# Recognition of a VOC family protein by a minibinder

The surface covered on this target, a VOC family protein from Chloroflexota, is built around two β-strands, one near the amino terminus and one midway along the chain. Both offer backbone hydrogen bonds to a partner, with hydrophobic side chains and polar loops close by. A 67-residue minibinder lays a strand of its own against each.

Target sequence: MNHLRGLTIATINMRQMVRFYNAVFDARLKATASIGGQQFYGGAIGALELTLCPNEIAGVAAQQNRQQLRFEVSDIERVMGRGLACHGSEVNPIDEYAGAKVASLADPDGNTIEFVQLLP

Starting binder sequence: RRLDPVDVARLRRADGSPIDPANAFLYLVDSDADDDVTLEQLSPTTYELPFRTGDWKGSIRFFDDAR

In silico complex, binder last:
């Protein structure tokens, strides 16, 4: 059984990222540690610990986005609306495939997130 | 301790090989201590870690095109 404890996301748009993740995921991100004058934020997605780390500290060297979050949601229209209101952008509009609604947003840093709502 | 490439090194491909930490740009902290976490392989270059946490159900998809 996989027990993922935490997720860290490096960001170059901290203020916008905090607002986006709070609106979409109710992350309740708040300032935590400061290292070298760079402010970290911490919160959670459910029980999953979420940390936003300034990219200046994280030192992420990847040439491209190497991961994508994917979530099942109960109200995809609400999720998309909250993201768009809080610095997100639409990547794919809500569309229906095989008994589910699917859509995607980009967060303020351009990381894509997919949402799925299973239909009854 | 939230940025720990060693915790990413506990992730395993379906064949048991580790994920190269240099290709990861989000860090995972495993709460179950010592067990390696085997990723579900979706394609030759795409892996997935399904999870459930509180009211949230989802997955993290990893793209490993350096393999």
């Amino acid at each position: 059984m996989n027990h993922l404890r935490g997720l860290t996301i490096a960001t170059i748009n901290m203020r916008q990222m905090v607002r986006f993740y709070n609106a979409v995921f109710d992350a309740r991100l708040k300032a935590t540690a400061s290292i070298g004058g760079q402010q970290f934020y911490g919160g959670a997605i459910g029980a999953l610990e979420l940390t936003l780390c300034p990219n200046e500290i994280a030192g992420v060297a990847a040439q491209q986005n190497r991961q994508q979050l994917r979530f099942e949601v109960s109200d995809i229209e609400r999720v998309m609306g909250r993201g768009l209101a809080c610095h997100g952008s639409e990547v794919n509009p809500i569309d229906e495939y095989a008994g589910a609604k699917v859509a995607s947003l980009a967060d303020p840093d351009g990381n894509t997130i997919e949402f799925v709502q299973l239909l009854p | 301790r939230r940025l720990d490439p060693v915790d990413v090194a506990r992730l395993r491909r379906a064949d048991g090989s580790p994920i190269d930490p240099a290709n990861a740009f989000l860090y995972l902290v495993d709460s179950d201590a010592d067990d390696d976490v085997t990723l579900e392989q979706l394609s030759p270059t795409t892996y997935e870690l399904p999870f459930r946490t509180g009211d949230w159900k989802g997955s993290i998809r990893f793209f490993d095109d350096a393999r």

All structures and binding effects here are model predictions, and experiments might show something different. Each variant mutates the best binder so far, called the reference, and is compared with it.

## S31E+D65F

S31E+D65F is predicted to bind more weakly than the starting design. In the reference, binder S31 grazes target H3 and binder D65 forms a salt bridge with target R66. Phenylalanine cannot keep that charge pair, but the variant has no reliable modelled placement, and neither mutation can be blamed alone.

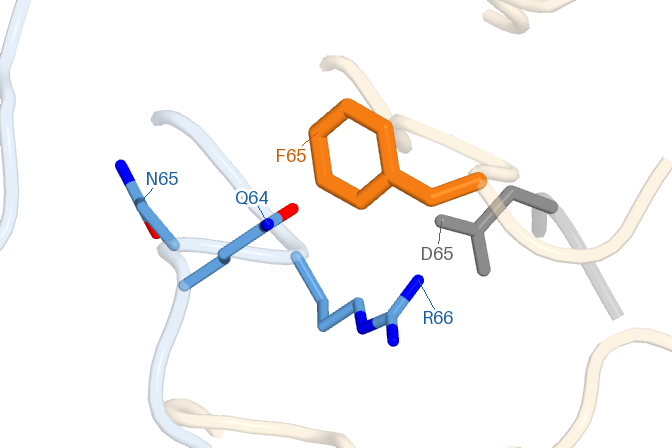
Binder mutation D65F, with the old side chain in gray, the new in orange, and target Q64, N65 and R66 in blue. The close-ups each come from a single predicted structure, whose polar contacts are dashed; the discussion ignores those that don't recur across predictions.

## F25I

F25I leaves predicted binding about the same. The binder's phenylalanine rests against target loop residues V60, A62 and N65, whereas isoleucine meets target I9, Q67 and L69 and makes a backbone hydrogen bond to Q67. One patch seems to be traded for another of similar worth, and the reference stands.

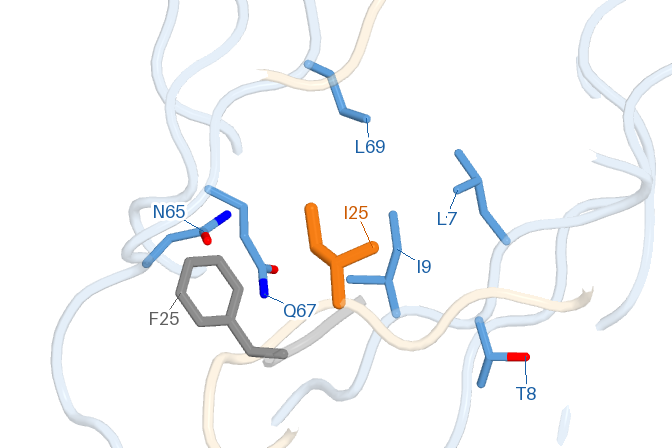
F25I near target I9, N65, Q67 and L69, with the old binder superimposed on the new pose.

## R2Q+P50Q

With R2Q+P50Q the modelled interface deteriorates. Binder R2 has no steady partner in the reference, and binder P50 only brushes target N2. The variant cannot be placed with confidence, and these sparse contacts do not explain the loss.

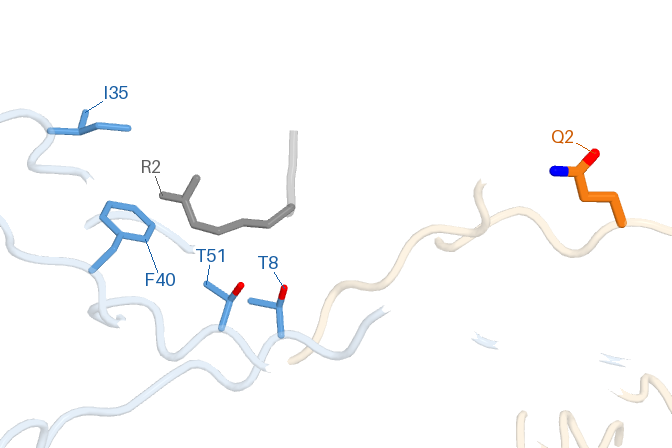
R2Q with target T8, I35, F40 and T51, the variant superimposed on the earlier pose.

## L28W+D30Q

L28W+D30Q makes no appreciable difference to predicted binding and is not kept. Binder position 28 leaves target L4 to pair its backbone with target T8, while binder Q30 pairs with target R5 and G6, replacing the aspartate's faint contacts. Elsewhere, binder I60 loses its packing against target Q67, so gains and losses may cancel.

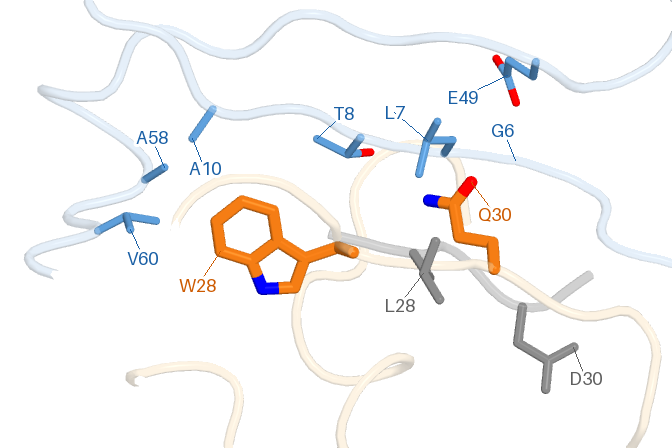
L28W+D30Q near target G6, L7 and T8, with the old binder superimposed on the new pose.

## R2A+L28F+E48P+K57F

The variant R2A+L28F+E48P+K57F is predicted to bind more weakly. In the reference, binder L28 touches target L4, and binder E48 and K57 form salt bridges with target R70 and E72, respectively. Both bridging charges are removed, and proline deprives a strand of a backbone donor. Either could hurt, but no dependable arrangement emerges to show how.

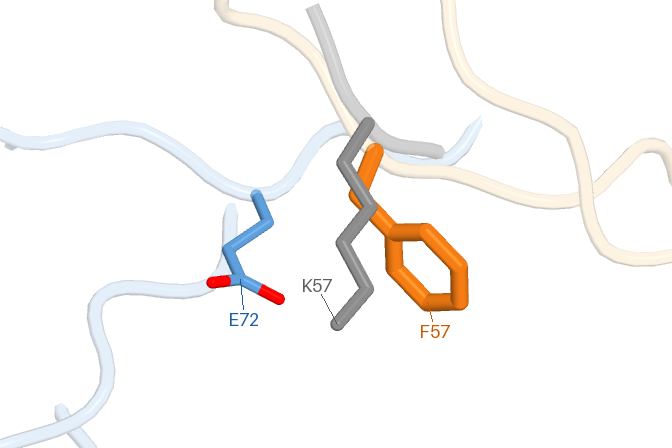
K57F beside target E72.

## Y27H+V29A

Y27H+V29A improves the modelled interface and becomes the reference. Binder Y27 and V29 originally pair through their backbones with target T8 and G6. Now H27 pairs with target R5 and G6, and A29 with target H3, so the strand has changed register. The histidine also packs along target R5 to L7 and hydrogen-bonds to T8, while binder N23 gains backbone pairing with target A10. The realignment plausibly explains the gain, though neither mutation is tested alone.

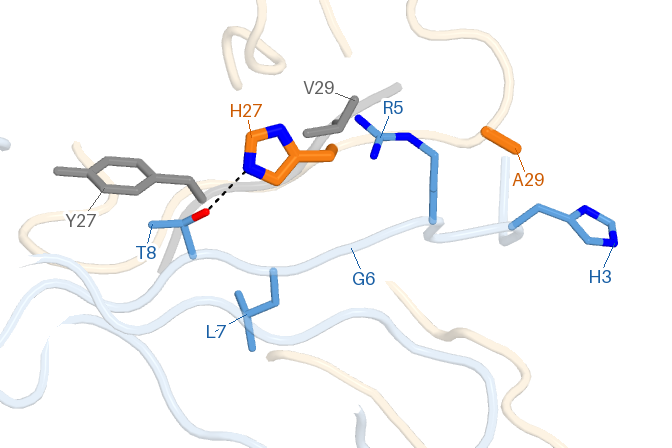
Y27H+V29A along target H3 and R5 to T8, with the old binder superimposed on the new pose.

## A22T+I60L

Weaker binding is predicted for A22T+I60L. Binder position 22 still meets target R66, and position 60 still meets target Q67 and L69. The cost may be indirect: binder N23 loses a hydrogen bond to the backbone of target A10, and binder F63 loses contact with target Q67.

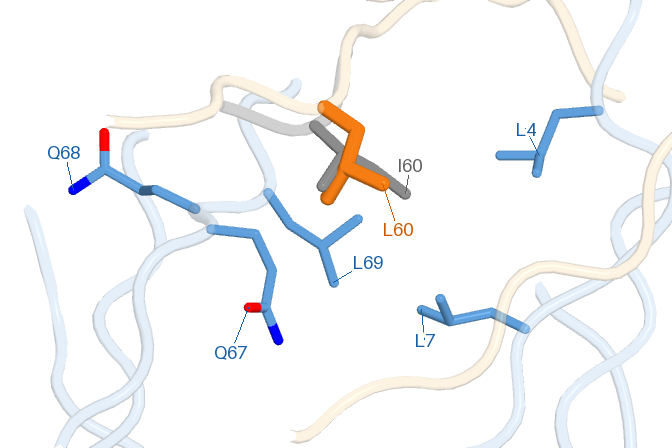
I60L among target L4, L7, Q67, Q68 and L69.

## A22M

A22M alone leaves predicted affinity essentially unchanged and is not adopted. The longer side chain keeps contact with target R66 and also reaches target A62, but binder N23 again gives up a hydrogen bond to target A10, perhaps offsetting the extra packing.

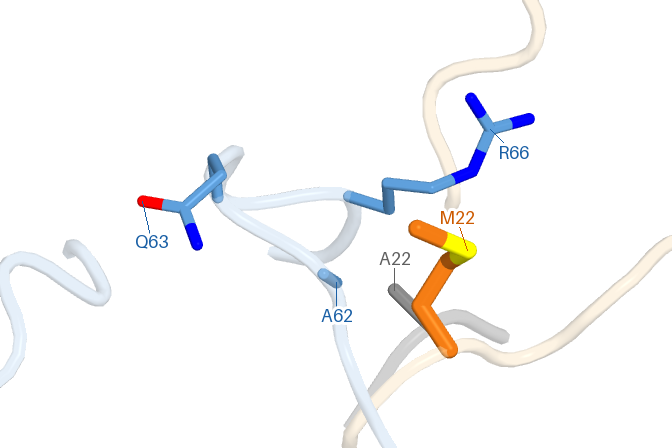
A22M beside target A62, Q63 and R66.

## A22M+A66P

A22M+A66P is predicted to bind more tightly, and both mutations carry forward. Binder M22 again spans target A62 and R66. Where binder A66 hardly reaches target R66, proline packs against both that arginine and target Q64; binder D64 gains a backbone hydrogen bond to the arginine as D65 loses its salt bridge. Since A22M alone is neutral, proline appears to make the difference, by itself or with methionine, possibly by also stiffening the binder's tail.

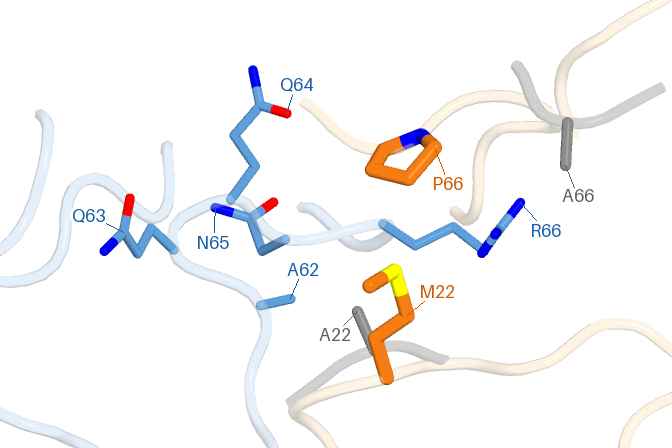
A22M+A66P against the target loop from A62 to R66.

## R2A+W56F

The modelled interface holds level with R2A+W56F, so the reference stays. Binder position 2 loses only a glancing contact with target I57. Binder F56 retains the tryptophan's contacts with target I45 and F71 but not target F25, and binder T53 loses hydrogen bonds to target A47 and L48. The smaller aromatic ring seems adequate here.

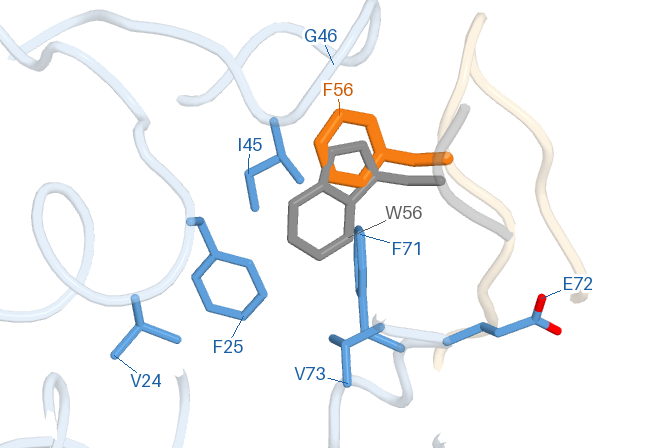
W56F among target F25, I45 and F71.

## N23W

N23W is predicted to bind much more weakly. In the reference, binder N23 pairs with the backbone of target A10, lies against target N65 and hydrogen-bonds to target N111. With tryptophan, no reliable binding arrangement is found. A bulky indole probably cannot fit a polar junction that suits a small amide.

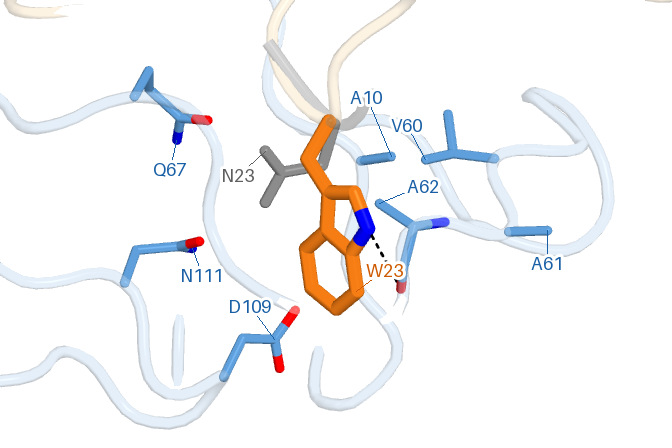
N23W near target A10, V60, Q67 and N111.

## M22A+H27S+A29V+P66A

The modelled interface deteriorates sharply with M22A+H27S+A29V+P66A. Binder S27 and V29 only skim the target's amino-terminal segment, losing backbone pairing with its H3, R5 and G6. The two alanines surrender most of the packing that binder M22 and P66 provide around target R66. Two regions loosen together, which probably accounts for the size of the loss.

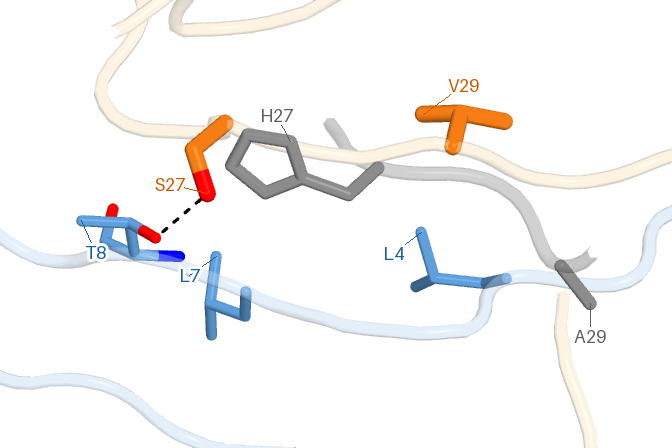
H27S+A29V near target L4, L7 and T8, with the old binder superimposed on the new pose.

## G58A

Tighter binding is predicted for G58A, which becomes the reference. Binder G58 makes only marginal contact with target R70 and F71, whereas alanine sets a methyl group against F71. Filling this small hydrophobic space, perhaps with some stiffening of the strand, apparently outweighs the packing lost by binder L3 on target A58 and by binder T53 on target A47.

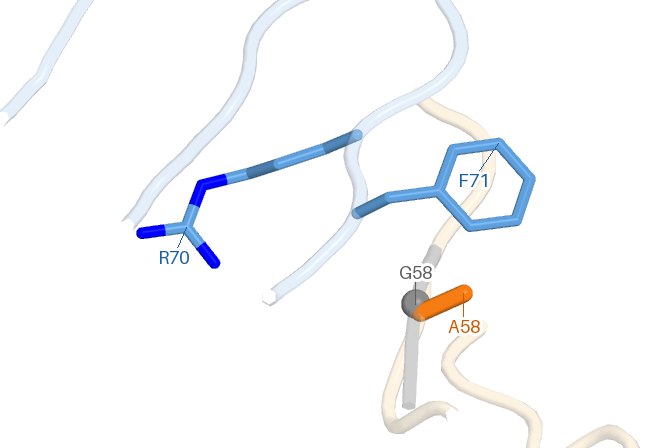
G58A beside target R70 and F71.

## F25N+H27Y+V37L+P66R

F25N+H27Y+V37L+P66R is predicted to bind far more weakly. The binder shifts: its position 25 pairs with target A10 instead of T8, and position 27 with target T8 instead of R5 and G6. Binder N23 loses its pairing with A10, and the arginine replacing binder P66 finds no steady partner. New hydrogen bonds from binder N25, and packing of binder L37 against target N2, do not compensate. The slipped register is a likely cause, though no single mutation is isolated.

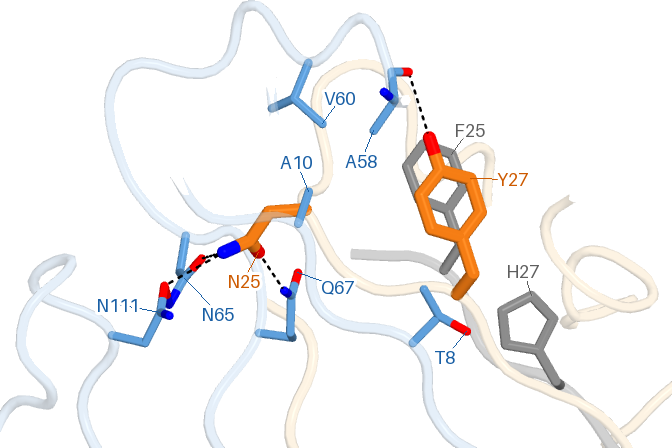
F25N+H27Y near target T8, A10, Q67 and N111, with the old binder superimposed on the new pose.

## D7N+A14P+A24L+T38V

With D7N+A14P+A24L+T38V the modelled interface improves, and all four mutations are kept. Binder L24 retains the alanine's contact with target Q67 and extends to target L7. Nearby, binder L26 also gains contact with L7, and binder P21 pairs with the backbone of target R66. The other three new residues have no steady target contact, making leucine the most plausible contributor, although their effects cannot be separated.

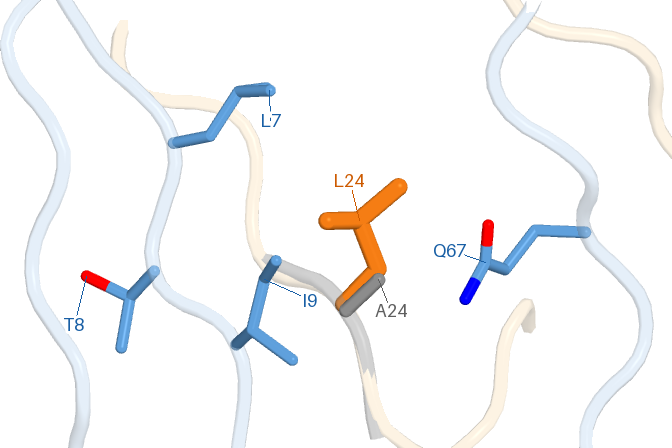
A24L beside target L7, T8, I9 and Q67.

## L49Y+R61G

Much weaker binding is predicted for L49Y+R61G. Tyrosine packs against target N2 and L4, where leucine only grazes L4. Glycine preserves backbone pairing with target Q68 but loses the arginine's salt bridge to target E114 and its packing against target R70. Binder residues 19 to 21 also lose contacts with target R66. These losses seem to outweigh any relief from separating two arginines, though tyrosine may share the blame.

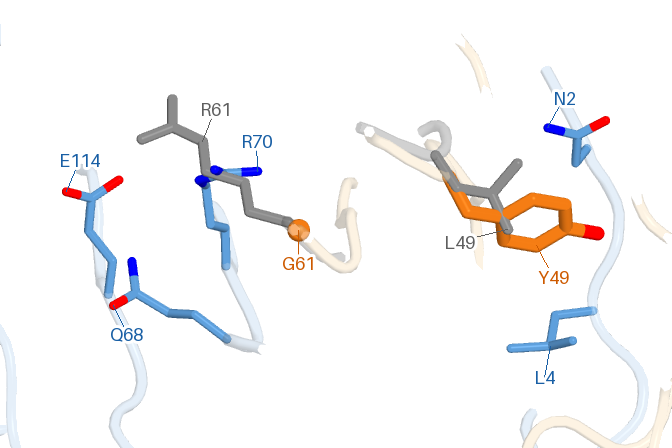
L49Y+R61G with target N2, L4, Q68, R70 and E114.

## P5R+I19L

P5R+I19L is predicted to bind about as tightly as the reference and is not retained. Binder position 5 has no steady target contact with either residue. Binder L19 lacks the isoleucine's packing against target R66, a contact that appears dispensable.

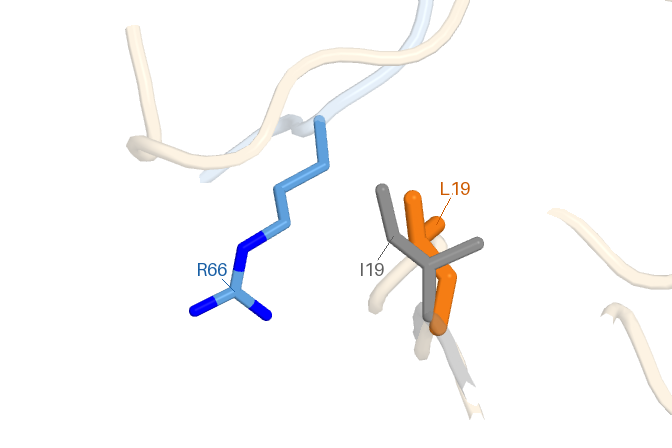
I19L, from the double mutant, beside target R66.

## I19L

I19L by itself leaves the modelled interface about as good as before, and the reference is unchanged. Leucine only brushes target R66, where isoleucine packs against it, again suggesting that this contact contributes little.

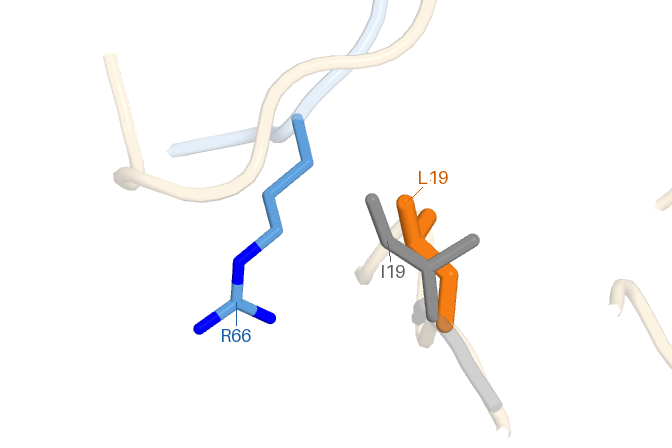
I19L beside target R66.

## The resulting binder

The best design overall is the D7N+A14P+A24L+T38V variant, which also inherits Y27H+V29A, A22M+A66P and G58A. It is predicted to bind far more tightly than the start, with a confidently modelled interface.

Final binder sequence: RRLDPVNVARLRRPDGSPIDPMNLFLHLADSDADDDVVLEQLSPTTYELPFRTGDWKASIRFFDDPR

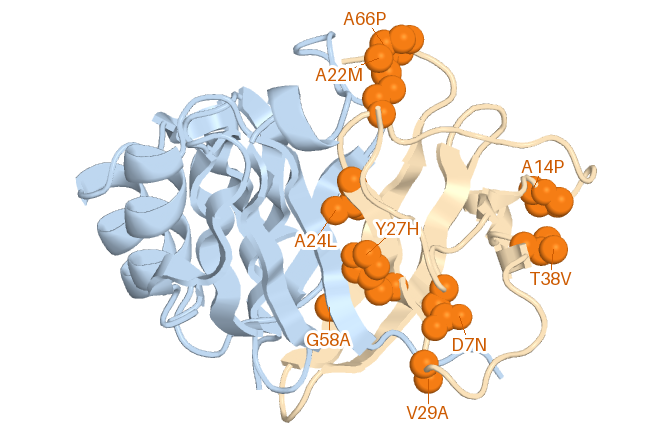
The whole final complex, with the target pale blue, the binder pale orange and side chains that differ from the start as orange spheres.

## What this target wants from a binder

The predictions favor backbone pairing along both target strands. On one side, binder N23, F25, H27 and A29 run along the target from A10 back to H3. This register goes with a small amide at binder position 23 and with histidine and alanine together at 27 and 29, while leucines at 24 and 26 cover target L7.

On the other side, binder K57, S59, R61 and F63 pair with target E72, R70, Q68 and R66. The hydrophobic patch around target F71 favors alanine over glycine at binder position 58 and accepts tryptophan or phenylalanine at 56. Arginine at binder position 61 complements target E114, and methionine at 22 with proline at 66 suits the target loop from Q64 to R66.

The predictions argue against tryptophan at binder position 23, and against combinations that replace H27 and P66 or strip the side chain from R61. Binder position 19 is more forgiving. Added packing appears most useful when it fills space beside the paired strands and leaves their register intact.